This site on a bacterial GIY-YIG domain-containing protein poses a mixed chemical problem. An antibody must cover a loop rich in aromatic side chains and exposed backbone groups, while also accommodating polar residues and lysines on the adjoining helices and strands. Nothing here is measured: all structures and outcomes are computed predictions.

Target sequence: MKDYYVYILLCNDGSYYTGMTSNMDARLWQHNNAYFPECYTASRLPLKLVYQTTFSDKYQAFDFEHRIKGWSRKKKQALISVDWNALSKVNN

Starting antibody Fv: VH: EVQLVESGGGLVQPGGSLRLSCAASGFTFSKYAMTWVRQAPGKGLEWVSYINAIGSKTYYADSVKGRFTISRDNSKNTLYLQMNSLRAEDTAVYYCARVTAGFDSMISDVWGQGTLVTVSS VL: DIQMTQSPSSLSASVGDRVTITCQASQDVGDGLNWYQQKPGKAPKLLIYDADFLQTGVPSRFSGSGSGTDFTFTISSLQPEDIATYYCQQSFWPPWTFGQGTKVEIK

Folding the sequences together gives this model.
Amino acid sequence: MKDYYVYILLCNDGSYYTGMTSNMDARLWQHNNAYFPECYTASRLPLKLVYQTTFSDKYQAFDFEHRIKGWSRKKKQALISVDWNALSKVNN
Amino acid sequence: EVQLVESGGGLVQPGGSLRLSCAASGFTFSKYAMTWVRQAPGKGLEWVSYINAIGSKTYYADSVKGRFTISRDNSKNTLYLQMNSLRAEDTAVYYCARVTAGFDSMISDVWGQGTLVTVSS
Amino acid sequence: DIQMTQSPSSLSASVGDRVTITCQASQDVGDGLNWYQQKPGKAPKLLIYDADFLQTGVPSRFSGSGSGTDFTFTISSLQPEDIATYYCQQSFWPPWTFGQGTKVEIK
């Protein structure tokens, strides 16, 4: 059975990066060694893993990652703290 | 239109040098990693080199390590491959390609037309 | 280095046939497997990424499956414009490696 991860990194400038992978250790290595092709994290090292969740369904992981990628900073902060009430109020 | 155009190929003697260029247009070049892939006549594809978006890290295939240098000038939207100490086995069409991240893969989603390098006495 | 072995090396099929190409990695590459199409005299074109995601603009007759070490590429109904060489490529770990290619022809 294969696991798929959606994760959030805290960048050096305080911003967040959202991604997905089947292997968190490999992906963190890619980010930390600037092997990852997108420029965002390479210019904002060091990074801290601040959120990770697991899916057994690759398409559910894909849908979730794309949904949260568009969230506001406040919604992402609430997700990291696991405060569902704060998430609801930010949308209002 | 997103476009990559290679140039600088030609005929060179063994031990010689060439510098390939890849001109990018139609996208924000500095946001993307880049790669070189080559194809010897009648043969398959071989990865050559990779450079991240900001130019801070480079990677090379063992067959070219120490002889080839990938670089980029983000102010000119141009990727380079400096090829030194050329050998007959370096004869190939050289493609540049734009790299994006997939779920697990790194994706060469836009390719240039290629430029031919011939290393012959 | 991770070796990618494609089968078959070449094939000939009729228009409308189902075509299947396999790709085997010497080590686990997760879902980090892409499929490219290359027509004579042209640059490669990305068809499928991450084993089974179809690139935008690619016809739905193309599909992929697999994970880990064993991957399959399928053309559900071969068309004349599908005459090309097809390459698998792992890009999960450096160095990136390609299969040797599969040449597809029409009978």

Residues are numbered sequentially along each chain rather than by an antibody numbering scheme. In the starting model, heavy CDR-H1 and CDR-H2 lie along the target loop around Tyr35 and Pro37, and CDR-H3 reaches toward target Met20 to Ser22. The light chain meets target Lys2, Lys58 and Tyr35, among others. Each variant is built on and compared with the baseline, the best design up to that point.

## Variant 1: heavy 59

Heavy Tyr59 to Trp, in CDR-H2, outperforms the starting design in silico by a wide margin. The tyrosine hydrogen-bonds to the backbone of target Asn33 and rests against target Tyr35. Tryptophan gives up that bond but keeps the ring contact, and its broader surface plausibly covers Tyr35 better. This variant becomes the baseline.

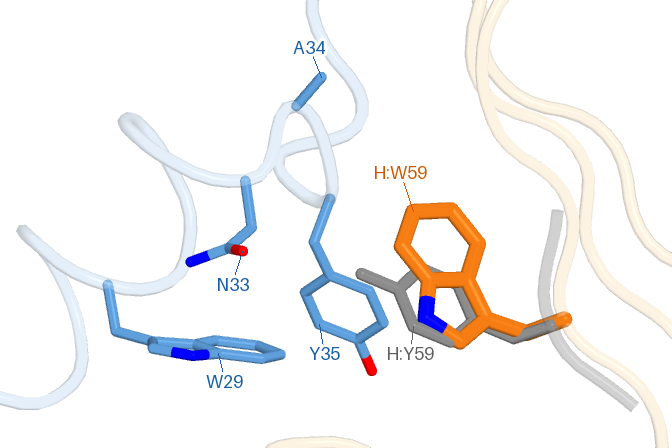
Heavy Tyr59 to Trp beside target Asn33 and Tyr35, with the old side chain gray, the new one orange and target residues blue. Here and below, any dashes link polar atoms that lie close in one sampled model; only those that persist from model to model count as bonds in the text.

## Variant 2: light 92

Light Phe92 to Leu, in CDR-L3, is predicted to be neutral. Phenylalanine lies against target Asn23 and Ala26 and makes a backbone hydrogen bond to target Gln30, whereas leucine only grazes Gln30 and Tyr35. A new contact between light Trp93 and target Trp29 may offset the loss. The baseline keeps Phe92.

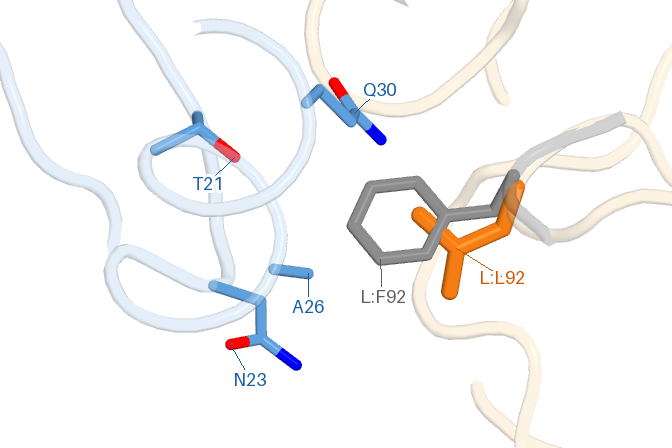
Light Phe92 to Leu near target Asn23, Ala26 and Gln30.

## Variant 3: heavy 100 and light 52

Heavy Thr100 to Ser in CDR-H3, combined with light Asp52 to Asn in CDR-L2, scores level with the baseline. Either heavy residue merely brushes target Pro37. Light Asn52 trades a salt bridge to target Lys58 and a hydrogen bond to target Tyr59 for a hydrogen bond to Lys58, suggesting that this charge is dispensable. Neither substitution is kept.

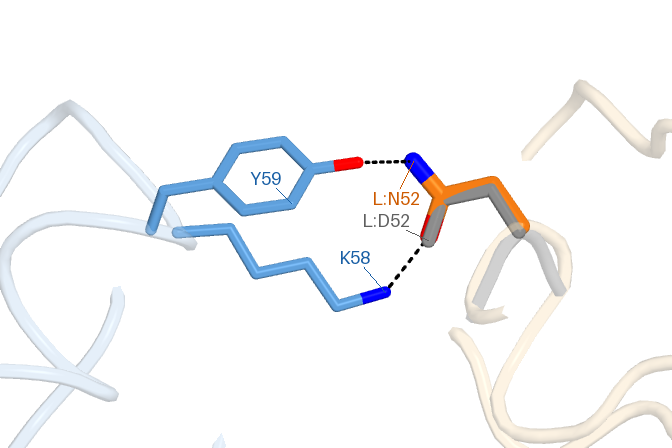
Light Asp52 to Asn beside target Lys58 and Tyr59.

## Variant 4: heavy 57

Heavy Lys57 to Leu, in CDR-H2, comes out behind in the prediction. Lysine skims target Asn33 and Ala34, while leucine settles against Ala34 and Tyr35. Despite that added contact, a flexible polar side chain may better suit a position beside exposed backbone. Heavy Phe103 also loses touch with target Ala61 and Phe62, so the cause is uncertain. Lys57 stays.

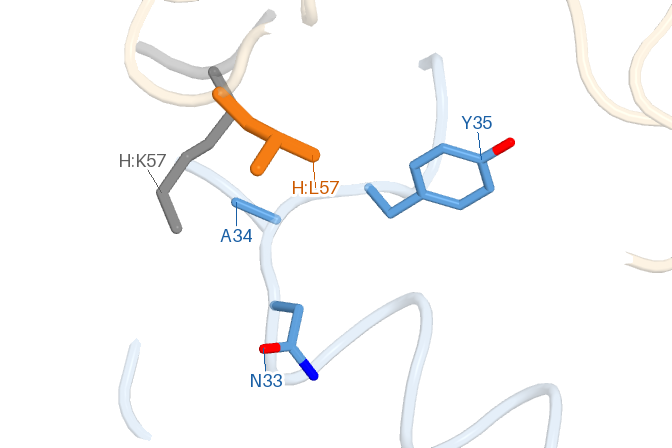
Heavy Lys57 to Leu near target Asn33, Ala34 and Tyr35.

## Variant 5: heavy 50

Heavy Tyr50 to Phe, in CDR-H2, is predicted to diminish binding. The ring still meets target Tyr35, but removing the hydroxyl eliminates the hydrogen bond to that residue's backbone. This is the likeliest cause, since a backbone group covered by an interface generally needs a polar partner. The substitution is dropped.

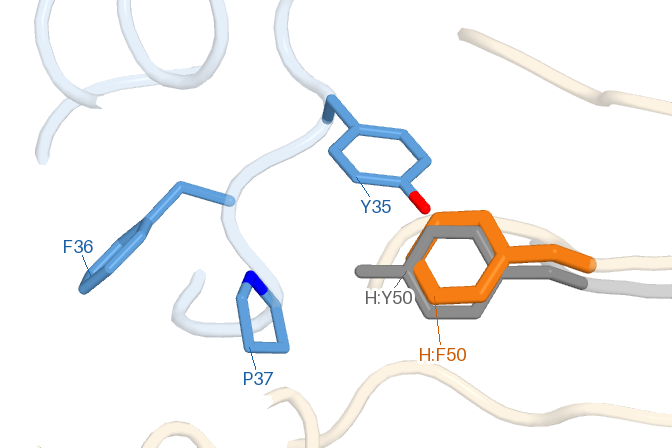
Heavy Tyr50 to Phe beside target Tyr35, Phe36 and Pro37.

## Variant 6: heavy 50

Heavy Tyr50 to His scores below the baseline. Histidine can form hydrogen bonds, but here it loses the bond to the target Tyr35 backbone and hardly reaches that residue. Together with the phenylalanine result, this suggests that the position needs a polar group at tyrosine's full reach. Tyr50 is retained.

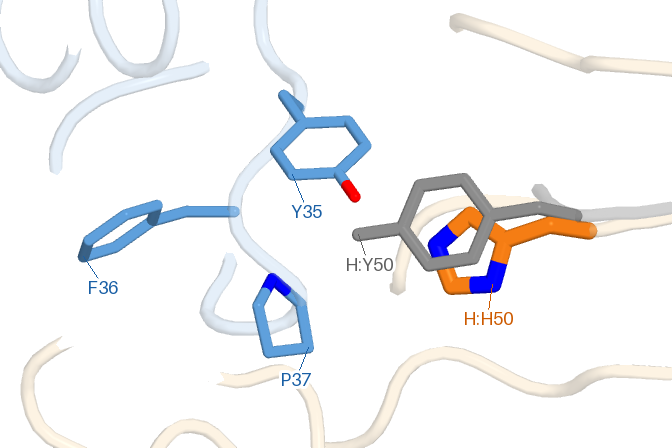
Heavy Tyr50 to His beside target Tyr35, Phe36 and Pro37.

## Variant 7: heavy 102

Heavy Gly102 to Asp, in CDR-H3, is predicted to be deleterious. Glycine has only marginal contact with target Arg27, and aspartate ends up grazing target Phe62 without forming a salt bridge. The contacts explain little, though an unpaired charge or reduced backbone freedom next to heavy Phe103 could be costly. Gly102 remains.

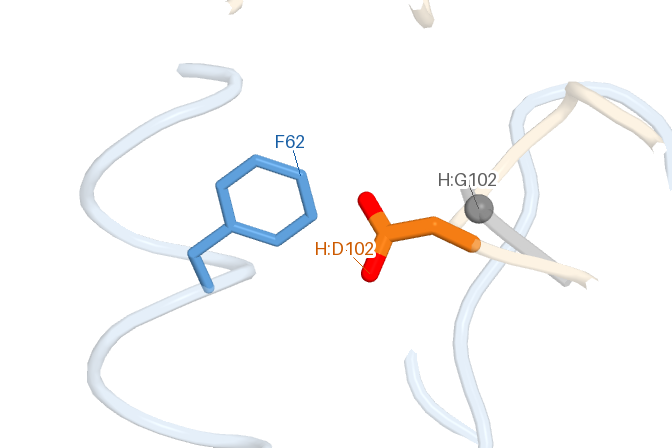
Heavy Gly102 to Asp near target Phe62.

## Variant 8: light 93

Light Trp93 to Tyr, in CDR-L3, leaves the prediction essentially unchanged. Tryptophan leans on target Ala26, while the smaller tyrosine makes only glancing contact with target Asn23. The Ala26 contact therefore appears to contribute little, and the baseline continues with Trp93.

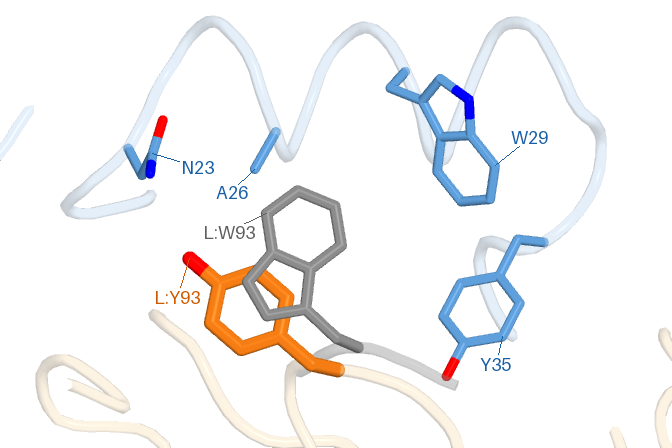
Light Trp93 to Tyr near target Asn23, Ala26 and Trp29.

## Variant 9: heavy 52 and light 52

Heavy Asn52 to Glu in CDR-H2, together with light Asp52 to Glu in CDR-L2, underperforms heavily in silico. Heavy Glu52 loses the asparagine's hydrogen bond to the target Ala34 backbone. Light Glu52 preserves the links to target Lys58 and Tyr59, although light Asp50 loses its backbone bond to Lys58. The heavy substitution is the more plausible cause, because a carboxylate cannot replace an amide as a hydrogen-bond donor, but neither is tested alone. Both are discarded.

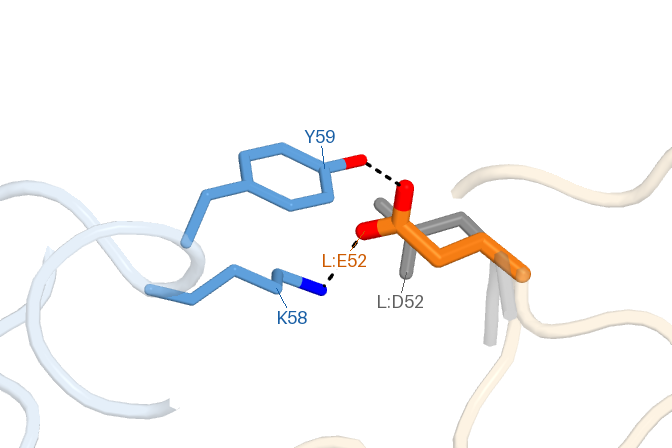
Light Asp52 to Glu beside target Lys58 and Tyr59.

## Variant 10: heavy 59

With heavy Trp59 to Lys, the design comes out behind in the prediction. Lysine still touches target Tyr35, but heavy Met106 and light Pro94 lose contact with that residue, and light Trp96 loses its hydrogen bond to it. A broad, rigid ring at heavy 59 seems to hold this cluster together better than a flexible chain. Trp59 stays.

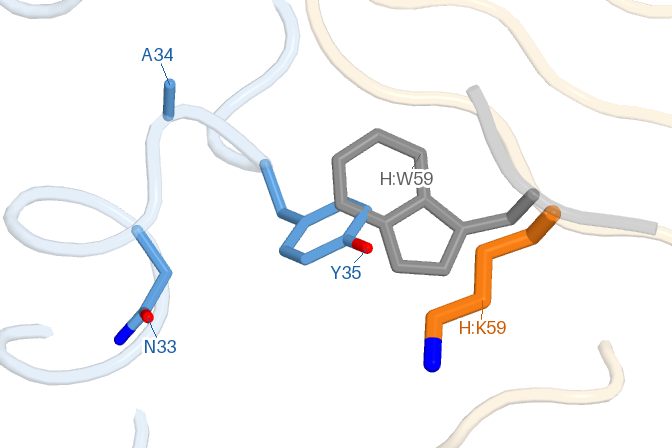
Heavy Trp59 to Lys near target Asn33, Ala34 and Tyr35.

## Variant 11: heavy 54 and 59

Heavy Ile54 to Met and heavy Trp59 to Lys, both in CDR-H2, together score below the baseline. Methionine covers target Ala42 and Ser43 as isoleucine does. Lysine stays against target Tyr35, and light Trp96 again loses its bond to that residue. Because Lys59 alone gives a similar outcome, methionine shows no clear effect of its own. Neither is adopted.

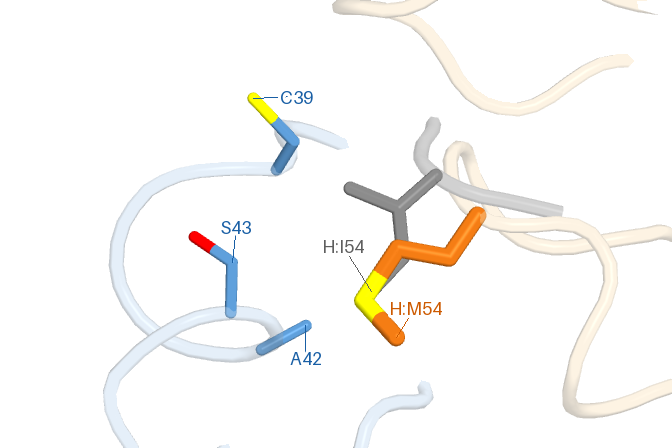
Heavy Ile54 to Met beside target Cys39, Ala42 and Ser43.

## Variant 12: light 31

For light Asp31 to Asn, in CDR-L1, the predicted effect is neutral. Aspartate forms salt bridges with target Lys2 and Lys58 and a hydrogen bond with target Tyr4. Asparagine retains only a hydrogen bond to Lys58, and light Ser67 in the framework loses its bond to Lys2. Such ion pairs may gain little over interaction with water. The baseline keeps Asp31.

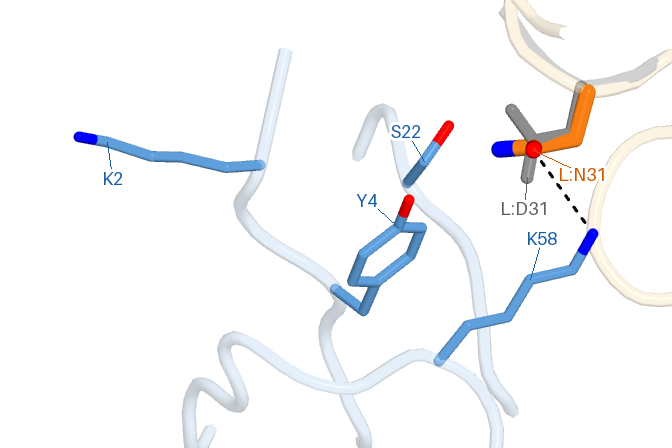
Light Asp31 to Asn near target Lys2, Tyr4 and Lys58.

## Variant 13: heavy 32

Heavy Tyr32 to Ile, in CDR-H1, performs on a par with the baseline in silico. Both residues sit at the fringe of target Pro37, so exchanging a ring for a branched side chain probably alters little of the interface. The substitution is not carried forward.

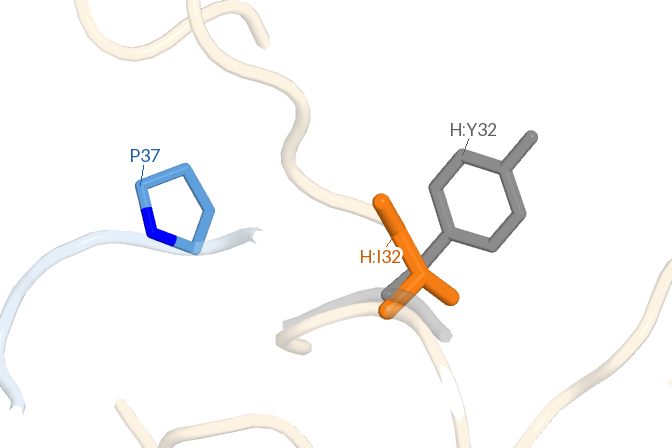
Heavy Tyr32 to Ile near target Pro37.

## Variant 14: heavy 106

Heavy Met106 to Phe, in CDR-H3, is predicted to boost binding. Methionine touches target Tyr35 and Pro37, and phenylalanine extends that coverage to target Gln30 and Phe36. A rigid, nonpolar ring probably fills the space between helix and loop more completely. Phe106 enters the baseline.

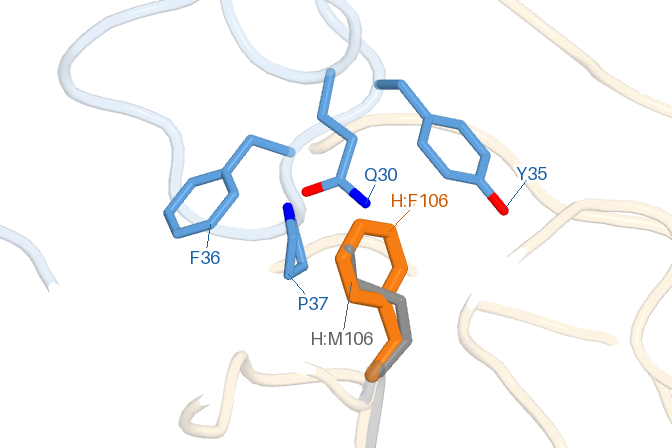
Heavy Met106 to Phe among target Gln30, Tyr35, Phe36 and Pro37.

## Variant 15: heavy 106

Heavy Phe106 to Tyr scores far below the new baseline. Tyrosine keeps all of the ring's contacts and adds a hydrogen bond to target Gln30, so the contacts alone do not explain the result. The hydroxyl may crowd a snug space, or cost more to remove from water than the bond returns. Phe106 is retained.

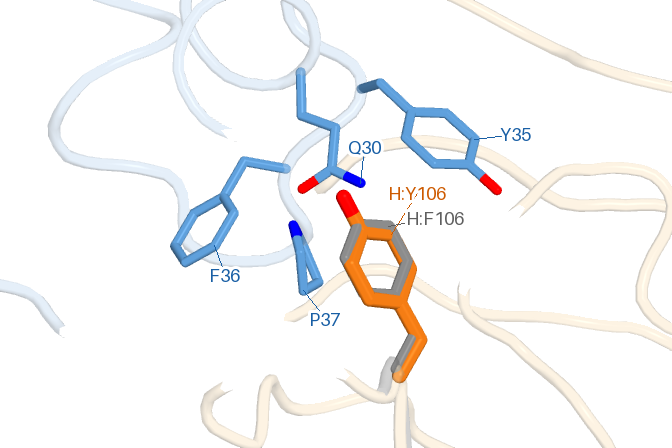
Heavy Phe106 to Tyr among target Gln30, Tyr35, Phe36 and Pro37.

## Variant 16: light 30 and 94

Light Gly30 to Tyr in CDR-L1, paired with light Pro94 to Phe in CDR-L3, is predicted to be beneficial. Where glycine only skirts target Lys2 and Ser22, tyrosine lies against target Asn23 and hydrogen-bonds to it. Phenylalanine takes over proline's contact with target Tyr35. Heavy Lys57 and Thr58 also engage Tyr35, while light Trp96 loses its bond to it and heavy Phe106 loses contact with target Phe36.

Added aromatic surface plausibly accounts for the gain, but the credit cannot be divided between the substitutions. Both join the baseline.

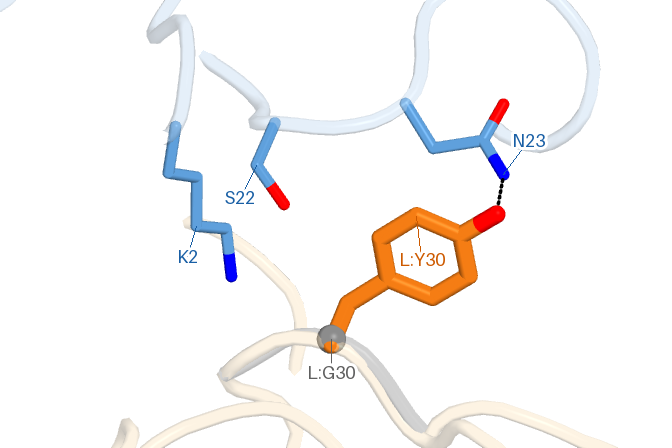
Light Gly30 to Tyr near target Lys2, Ser22 and Asn23.

## Variant 17: heavy 50 and light 53

Heavy Tyr50 to Thr, combined with light Phe53 to Leu in CDR-L2, is predicted to be strongly deleterious. Threonine loses tyrosine's hold on target Tyr35 and makes no stable contact with the target. Leucine still meets target Lys58 and Tyr59 but no longer reaches Phe62. Heavy Lys31 and Ala33 also lose their backbone bonds to target Cys39 and Pro37. The outcome fits the other replacements of Tyr50, although leucine may contribute. Neither is kept.

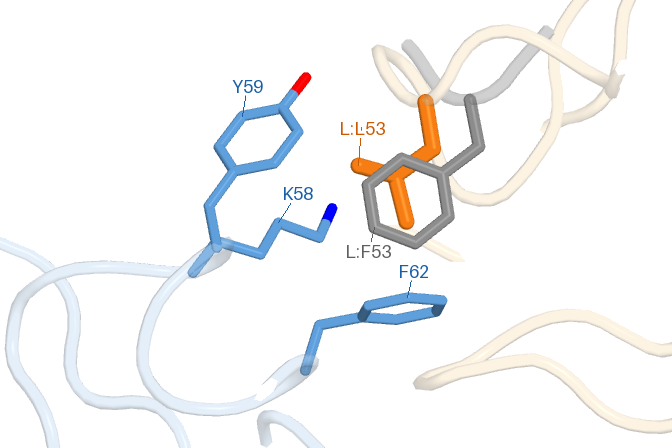
Light Phe53 to Leu beside target Lys58, Tyr59 and Phe62.

## Variant 18: heavy 99 and 104

Heavy Val99 to Pro and heavy Asp104 to Glu, both in CDR-H3, come out far behind in the prediction. In the baseline, valine touches target Pro37, and aspartate hydrogen-bonds to target Thr21 and Ser22. The variant cannot be placed reliably on the target, so its contacts are unknown. Proline could distort the antibody loop and glutamate could overreach its partners, but their effects cannot be separated. The baseline is unchanged.

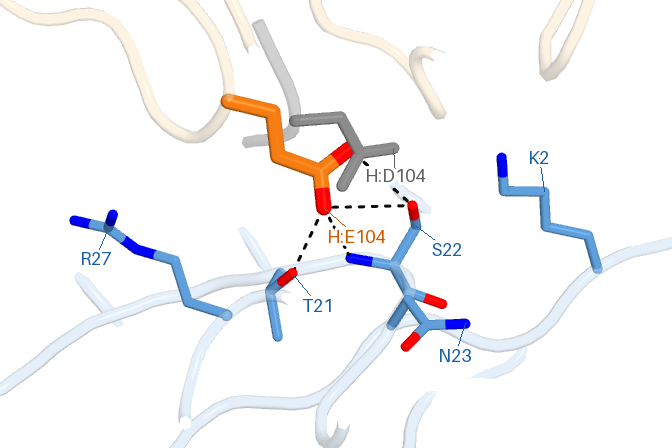
Heavy Asp104 to Glu near target Thr21, Ser22 and Arg27.

## The resulting design

The best design is variant 16, which carries heavy Tyr59 to Trp, heavy Met106 to Phe, light Gly30 to Tyr and light Pro94 to Phe. It far outperforms the starting design in silico, and its interface is modelled with confidence.

Final sequence: VH: EVQLVESGGGLVQPGGSLRLSCAASGFTFSKYAMTWVRQAPGKGLEWVSYINAIGSKTWYADSVKGRFTISRDNSKNTLYLQMNSLRAEDTAVYYCARVTAGFDSFISDVWGQGTLVTVSS VL: DIQMTQSPSSLSASVGDRVTITCQASQDVYDGLNWYQQKPGKAPKLLIYDADFLQTGVPSRFSGSGSGTDFTFTISSLQPEDIATYYCQQSFWFPWTFGQGTKVEIK

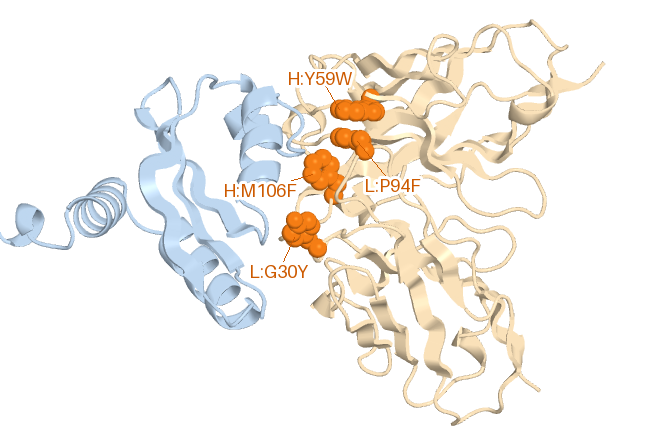
The whole final complex, with the target pale blue, the binder pale orange and side chains that differ from the start as orange spheres.

## What the target wants from a binder

The predictions favor aromatic enclosure of the target loop from Tyr35 to Pro37. Heavy 59 does best with tryptophan, which in the final model also reaches target Trp29, and heavy 106 with phenylalanine. Heavy 50 calls for tyrosine, whose hydroxyl meets the Tyr35 backbone. Light Tyr30 at target Asn23 and light Phe94 at Tyr35 are favored as a pair.

Other anchors persist in the final model and appear worth preserving, though none is tested alone. Heavy Lys31, Ala33 and Asn52 hydrogen-bond to the target loop's backbone, heavy Phe103 nestles among target Tyr4, Met20 and Ala61, and heavy Asp104 engages target Thr21 and Ser22. Light 31 and 52 each appear to accept a neutral amide, and heavy 32 and 100 and light 92 and 93 tolerate the replacements tried.

The predictions argue against removing the hydroxyl at heavy 50 or adding one at heavy 106, and against leucine at heavy 57, lysine at heavy 59 or aspartate at heavy 102. They also disfavor glutamate at heavy and light 52 together, and heavy Pro99 combined with Glu104. Overall, they favor well-fitted rings around the target loop, with polar partners kept for its backbone.